Side-chain changes in a minibinder against a TfoX/Sxy family protein

The binder covers a patch of β-strands and loops on a bacterial TfoX/Sxy family protein, a surface of methionines and aromatic rings mixed with arginines and lysines. The binder has 77 residues and makes most of its contacts through its third helix. All structures and effects here come from comparing computed models, not from measurement.

Target: MTYDERLAGRVRDLLGDQVEAEKRMFGGLAFMVAGRMACCVSGQGLLVKVGRAGFPELVELAHVEPMTMRDTVSDSWVRVGIDALQDERALRLWVDRGLAANPPKPGS

Starting binder: HNFSEEFRELFAEMMRALREELRKAPSREEAFEAVERFFNELAERAENQDVAQEVEEFGFVFWDMLQDKLDEEEEDD

Co-folded model of the target and the binder:
């Protein structure tokens, strides 16, 4: 198993009709909304683009880590561990943050 | 995570090849496929599961960055 299927189901339910596609990639599952990745379920966590403005505060939260690879550190994406996502209101908040970072184009 | 010197050299070689492939890509679909192959192959060559997971998950970040760049290029028409 490369991603938590229960978490994926919970995210799918929250997004409802907003989801245009689910893409299996990089061992996880990306939820496509308005042409962009709203969030991704990977391992026992949720990958969320929070944007540069929100990143400094949100990355300090418990069970939240910046996404890094060797010499590259994202300053706009975080990984949220499953322990922070047990409460459905918490999950909704994180999903809403991902949606806000990728707003719909005008006319939607 | 701590990359060995061998893995860092592999990453550098593969990244150089990816950049050339992206420069020559004839379509968005082929560019995204190249990125997917790059991160999947690099993760397969990773020294341990922690490095492999780090590489795989950063694929999502890179994918999103590529989409931003390609969308900006199309707006110049």
């Amino acid at each position: 198993m490369t991603y938590d299927e229960r978490l994926a189901g919970r995210v799918r339910d929250l997004l409802g009709d907003q989801v245009e596609a689910e893409k299996r990639m990089f061992g996880g599952l990306a939820f496509m909304v308005a042409g962009r990745m709203a969030c991704c379920v990977s391992g026992q966590g949720l990958l969320v683009k929070v944007g540069r403005a929100g990143f400094p505060e949100l990355v300090e939260l418990a069970h939240v880590e910046p996404m890094t690879m060797r010499d590259t550190v994202s300053d706009s994406w975080v990984r949220v561990g499953i322990d922070a996502l047990q409460d459905e209101r918490a999950l909704r908040l994180w999903v809403d943050r991902g949606l806000a970072a990728n707003p719909p184009k005008p006319g939607s | 995570h701590n990359f060995s010197e061998e893995f860092r050299e592999l990453f550098a070689e593969m990244m150089r090849a990816l950049r050339e492939e992206l420069r020559k890509a004839p379509s968005r679909e082929e560019a995204f496929e190249a990125v997917e192959r790059f991160f999947n192959e690099l993760a397969e060559r990773a020294e341990n599961q922690d490095v492999a997971q780090e590489v795989e998950e950063f694929g999502f970040v890179f994918w999103d960055m590529l989409q931003d760049k390609l969308d900006e290029e199309e707006e110049d028409d």

Changes always refer to binder residues. Each variant is compared with the parent, the best design so far, which stays in place unless a variant improves on it.

Problem 1. Would F3E/F39H/F58I be predicted to mature affinity?

Solution. No, predicted affinity erodes sharply, and the complex cannot be modelled reliably. In the parent, all three phenylalanines meet target M69, from the opening loop, helix 2 and helix 3. Polar or smaller replacements probably dismantle this hydrophobic cluster.

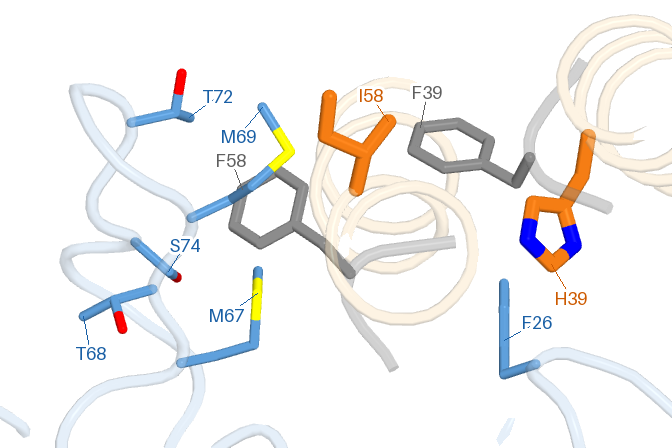
F58I and F39H near target F26 and M67–M69, with old side chains gray, new ones orange and target residues blue. Only one of the repeated predictions is pictured each time, with dashes for its possible hydrogen bonds; the text counts only contacts that most of the models share.

Problem 2. What is the expected binding outcome of E57K/F58Q/F60E?

Solution. Probably much diminished binding, with no dependable placement of the binder. Parent E57 pairs with target R79, F58 covers target M67–M69, and F60 nestles among target M25, F26, M37 and L47. The variant likely suffers both from charge repulsion and from polar groups on greasy surfaces.

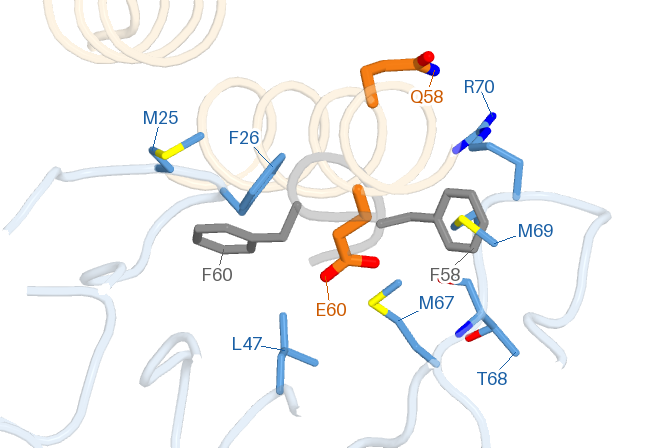
F60E and F58Q beside target M25, F26, L47 and M69.

Problem 3. Is modelled binding better after F39L/E54S/E57Q, or not?

Solution. Not. It's worse. L39 keeps target F26 but loses M69, and S54 gives up the hydrogen bond to the target's R70 backbone. Q57 trades the salt bridge with target R79 for a hydrogen bond. Any of these could contribute.

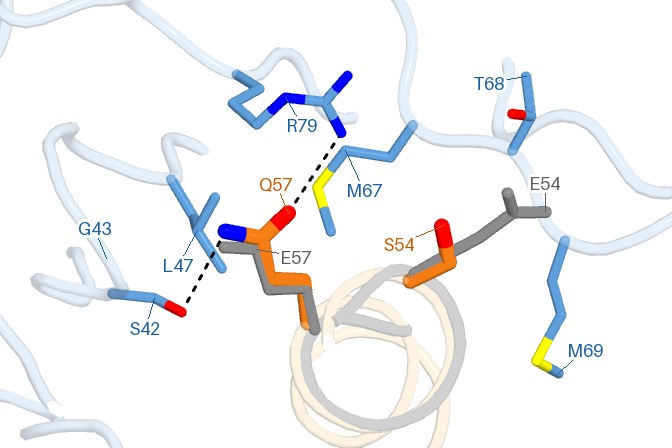
E57Q and E54S with target S42, T68, M69 and R79.

Problem 4. Would E57F/F60V/D64V count as affinity-maturing in the model?

Solution. No, it erodes predicted affinity, and the binder shifts. Of the broad target pocket that F60 fills, V60 reaches only F26 and L47. F57 and V64 find hydrophobic neighbours but forfeit salt bridges to target R79, R36 and K49. Extra grease apparently cannot repay these losses.

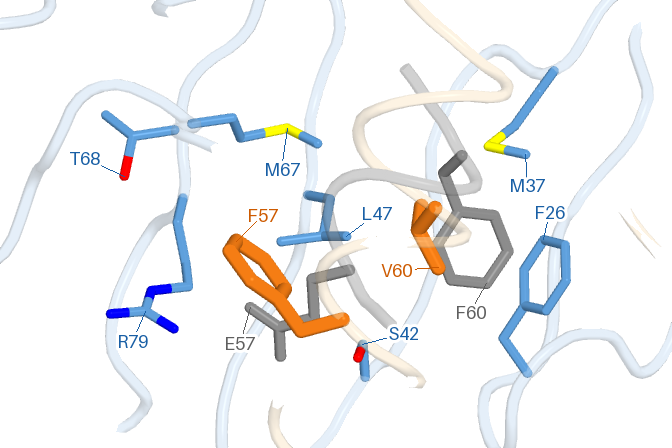
F60V and E57F among target F26, M37, L47 and R79.

Problem 5. What binding outcome is expected from F11Y/F58W?

Solution. Probably improved binding. Y11, in helix 1, still rests on target M69. W58 keeps target M67, T68, M69 and T72 and extends to S74, although binder F39 loses touch with M69. The larger ring's coverage is a plausible cause, but neither change is tested alone. This becomes the parent.

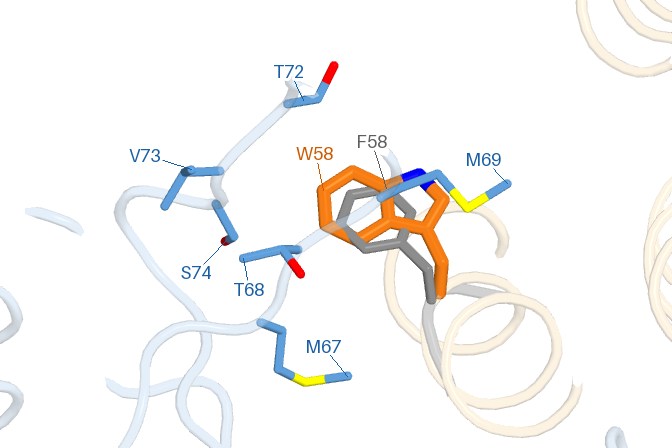
F58W against target M67–M69, T72 and S74.

Problem 6. Is predicted binding better after R8Y/E56N?

Solution. Not better; about unchanged. Y8 removes a positive charge beside target R70 but also a salt bridge to target D71, effects that may cancel. N56 keeps target F26 while losing M1.

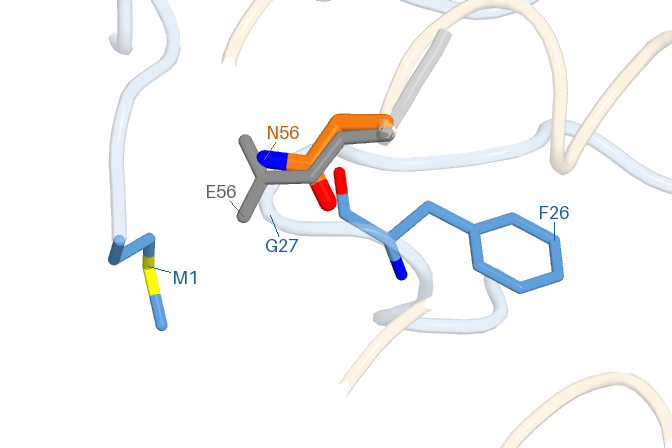
E56N near target M1, F26 and G27.

Problem 7. Is E36P/D64G/D68T expected to mature affinity?

Solution. No, predicted affinity falls steeply, and no trustworthy complex emerges. Parent D64 and D68 both pair with target R36 and K49, and E36 leans on target F26. Besides removing those charges, the variant puts proline in helix 2 and glycine in helix 3, which may destabilize both.

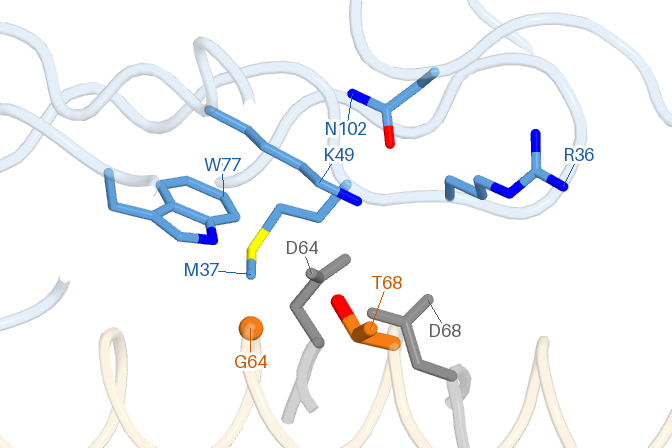
D64G and D68T facing target R36, K49 and W77.

Problem 8. What should F3M/W58Y/D64S do to modelled binding?

Solution. Probably diminish it. M3 preserves the contacts with target M69 and R70. Y58, however, no longer reaches target M67, T72 or S74, and S64 stays on target W77 without the bridges to R36 and K49. Those two changes are the likelier causes.

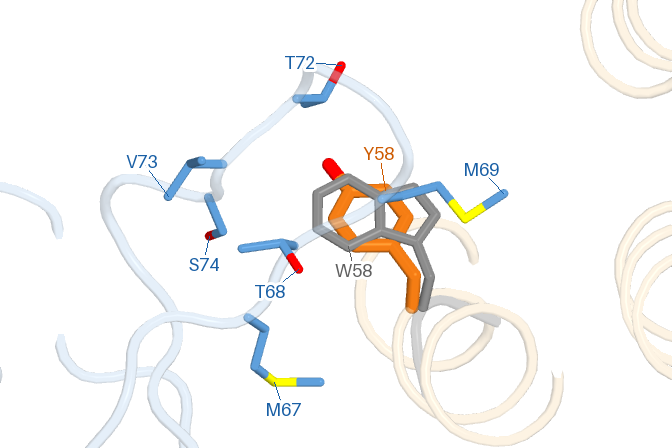
W58Y beside target M67–M69, T72 and S74.

Problem 9. Is binding predicted to be better after Y11L/E36V/G59F, or not?

Solution. Not. It's far worse, and the binder's position becomes uncertain. Parent Y11 contacts target M69, while E36 and G59 border target F26. A bulky ring replacing glycine could crowd that spot, though this remains a guess.

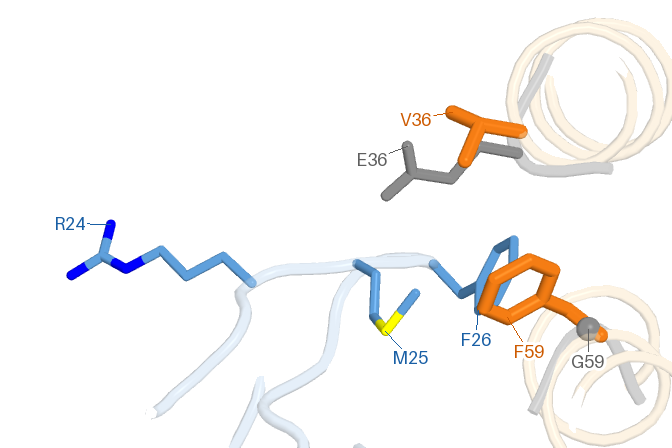
E36V and G59F near target R24, M25 and F26, with the variant laid onto the parent's pose.

Problem 10. Would the model treat E54K/E74D as affinity-maturing?

Solution. No, predicted affinity stays roughly flat. K54 hydrogen-bonds to target T68 in place of the R70 backbone, and D74 drops a faint contact with target K105. Position 54 appears not to need a negative charge.

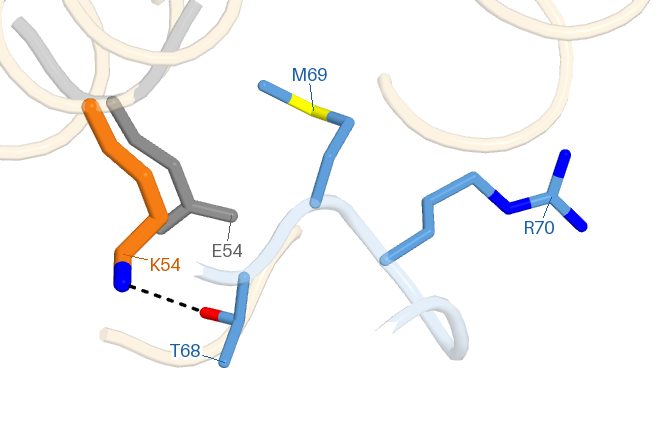
E54K alongside target T68, M69 and R70.

Problem 11. What is the expected binding outcome of E57Q/G59A?

Solution. Probably unchanged binding. Q57 hydrogen-bonds to target S42 and R79, and A59's methyl settles against target F26, while binder E54 loses its hold on target T68–R70. A neutral polar residue can evidently stand in for the salt bridge here, perhaps helped by the added packing.

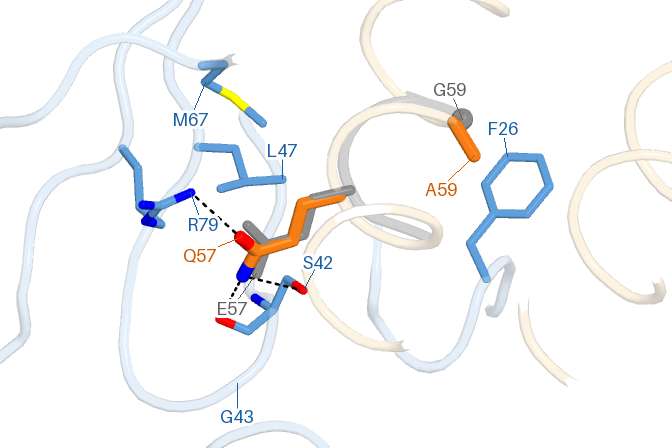
E57Q and G59A with target F26, S42 and R79.

Problem 12. Is computed binding better after W58Y/D64S/Q67M?

Solution. No, it's worse. Y58 again covers less surface, and S64 again lacks salt bridges. M67 in the binder also surrenders glutamine's hydrogen bond to the target's G35 backbone. The repeated decline points toward the W58Y/D64S pair without separating its members.

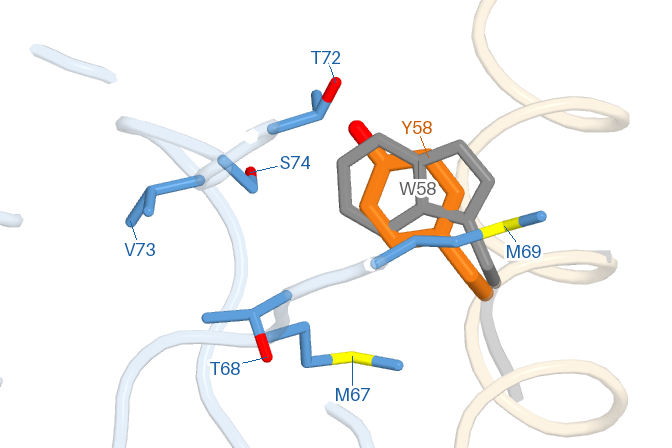
W58Y near target M67, M69, T72 and S74.

Problem 13. Would R8T/F60L/E74M be predicted to mature affinity?

Solution. No, it erodes predicted affinity severely. T8 hydrogen-bonds to target R70 but loses the bridge to target D71, and M74 makes no lasting contact. L60 retains much of the pocket yet misses target G28 and A30. Since positions 8 and 74 have tolerated other changes, an underfilled pocket is the leading suspect.

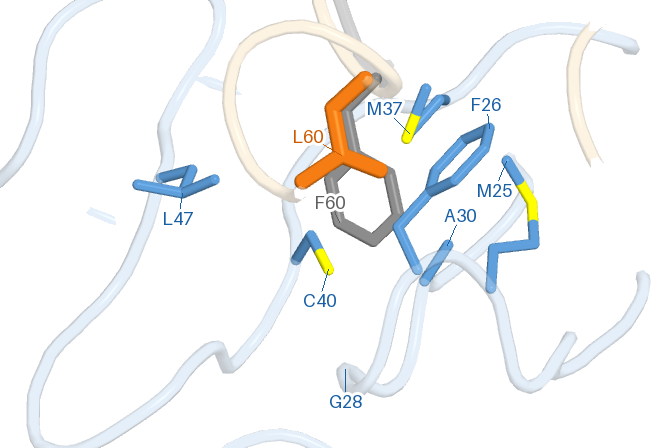
F60L among target M25, F26, G28, A30, M37 and L47.

Problem 14. What binding outcome is expected from F3L/E54D/E74Y?

Solution. Probably much diminished binding. L3 loses target M69 and only grazes R70, while neither D54 nor Y74 holds onto the target. Binder W58 also slips off target M67 and S74. Shorter side chains at 3 and 54 may loosen this whole end of the interface.

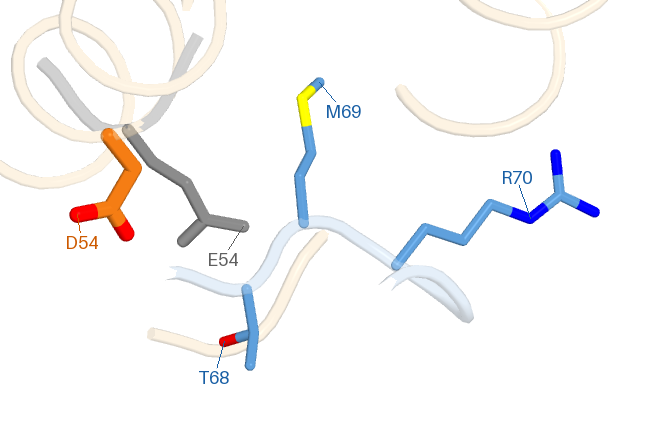
E54D beside target T68, M69 and R70.

Problem 15. Is modelled binding better after R8A/E56R/E57D, or not?

Solution. Better, yes. A8 still touches target R70 without the like-charge repulsion, though the bridge to target D71 goes. R56 lies against target F26. The shorter D57 keeps its bonds to target S42 and R79, and binder Q53 now also bonds to S42. Relieved repulsion and a fuller polar network may share the credit. All three changes enter the parent.

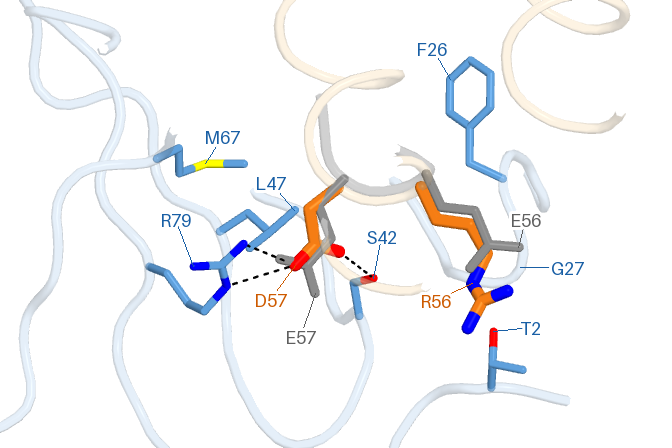
E57D and E56R with target F26, S42, L47 and R79.

Problem 16. Is A12D/E54Q expected to be affinity-maturing?

Solution. No, predicted affinity stays about flat. D12 gives helix 1 a salt bridge to target R70, and Q54 turns a glancing contact into hydrogen bonds with target T68. Binder D57 loses some packing on target R79. Exposed polar bonds may gain little because they compete with water.

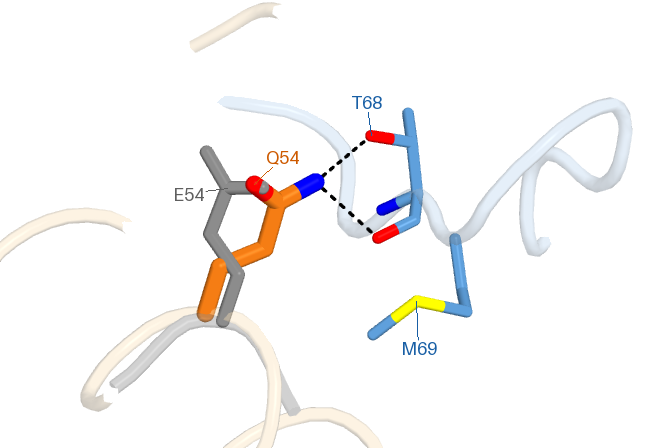
E54Q next to target T68 and M69.

Problem 17. What is the expected binding outcome of A12D/E54Q/W63Y?

Solution. Probably unchanged binding. Y63 keeps tryptophan's contacts with target M25, F26 and M37 and adds a hydrogen bond to target K23. Since A12D/E54Q is also neutral without it, either aromatic ring seems adequate at position 63.

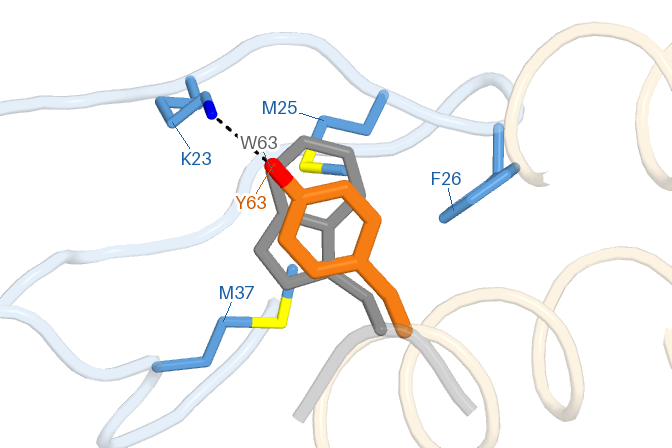
W63Y with target K23, M25, F26 and M37.

Problem 18. Is predicted binding better after E47D/E54Q/Q67S, or not?

Solution. Better, yes. D47 sits in a loop without a stable target contact, and Q54 hydrogen-bonds to target T68. S67 leaves target G35 and R36 to bond with K105. Binder W63 gains target M32, while D64 loses its bridge to R36. E54Q has appeared in neutral variants, so the contacts do not single out a cause. This becomes the parent.

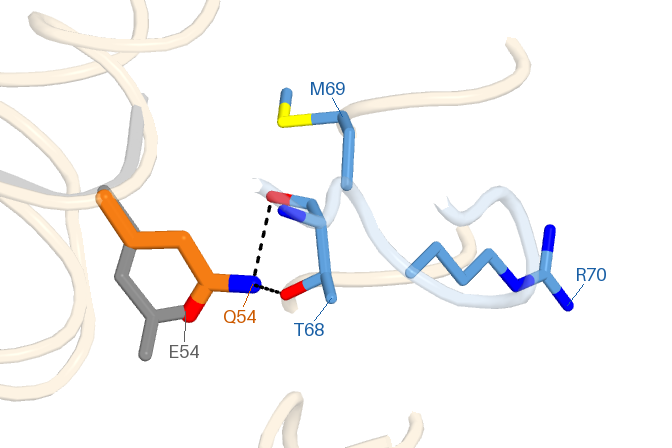
E54Q against target T68, M69 and R70.

Problem 19. Would E36S/R56K/D64S mature affinity in the model?

Solution. No, it erodes predicted affinity. S36 and K56 only brush target F26, S64 gives up the bridge to target K49, and binder W63 loses target M32 and M37. Thinner packing and the missing charge probably both contribute.

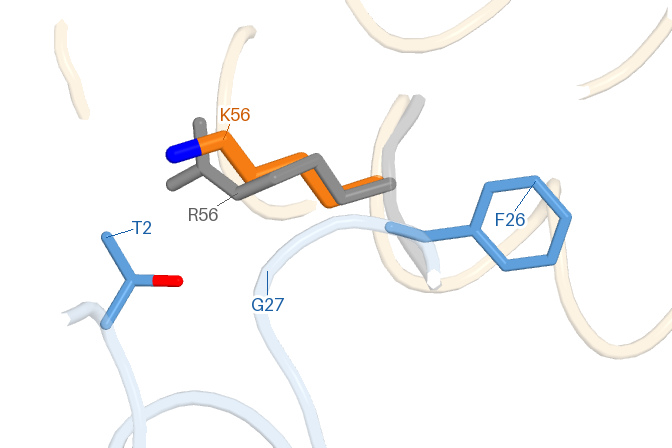
R56K near target T2, F26 and G27.

The best design is the variant from Problem 18. It carries R8A/F11Y/E47D/E54Q/E56R/E57D/F58W/Q67S, and its confidently modelled interface is predicted to bind far better than the start.

Final binder: HNFSEEFAELYAEMMRALREELRKAPSREEAFEAVERFFNELAERADNQDVAQQVRDWGFVFWDMLSDKLDEEEEDD

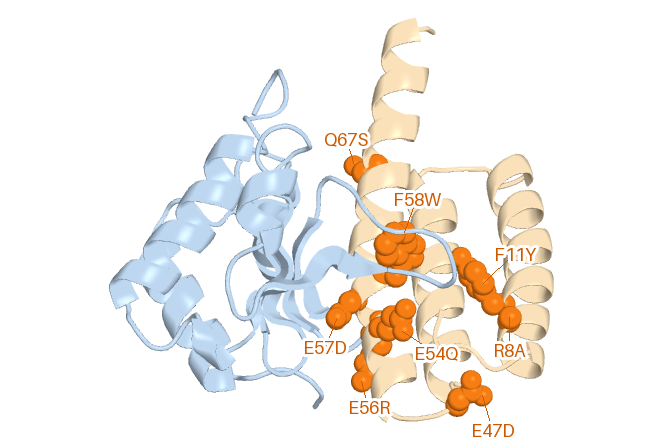
The final complex, with the target pale blue, the binder pale orange and side chains that differ from the start as orange spheres.

The predictions favor large aromatic side chains on the target's two hydrophobic patches, though most evidence comes from combined changes. Binder F60 fills the pocket lined by target M25, F26, G28, A30, M37 and L47, with tryptophan or tyrosine beside it at 63. Binder W58 spans target M67 to S74, supported around M69 by F3 and Y11.

Around these patches, the predictions favor aspartates at binder 64 and 68, facing target K49 and R36, and an acid or glutamine at 57, facing target S42 and R79. Position 54 accepts long polar side chains near target T68, and position 8 does well without a positive charge near target R70.

They argue against smaller or polar residues at 3, 58 and 60, and against removing the acid at 64. Proline or glycine introduced into the helices, bulk at 59 and lysine at 57 also appear only in variants predicted to bind much worse.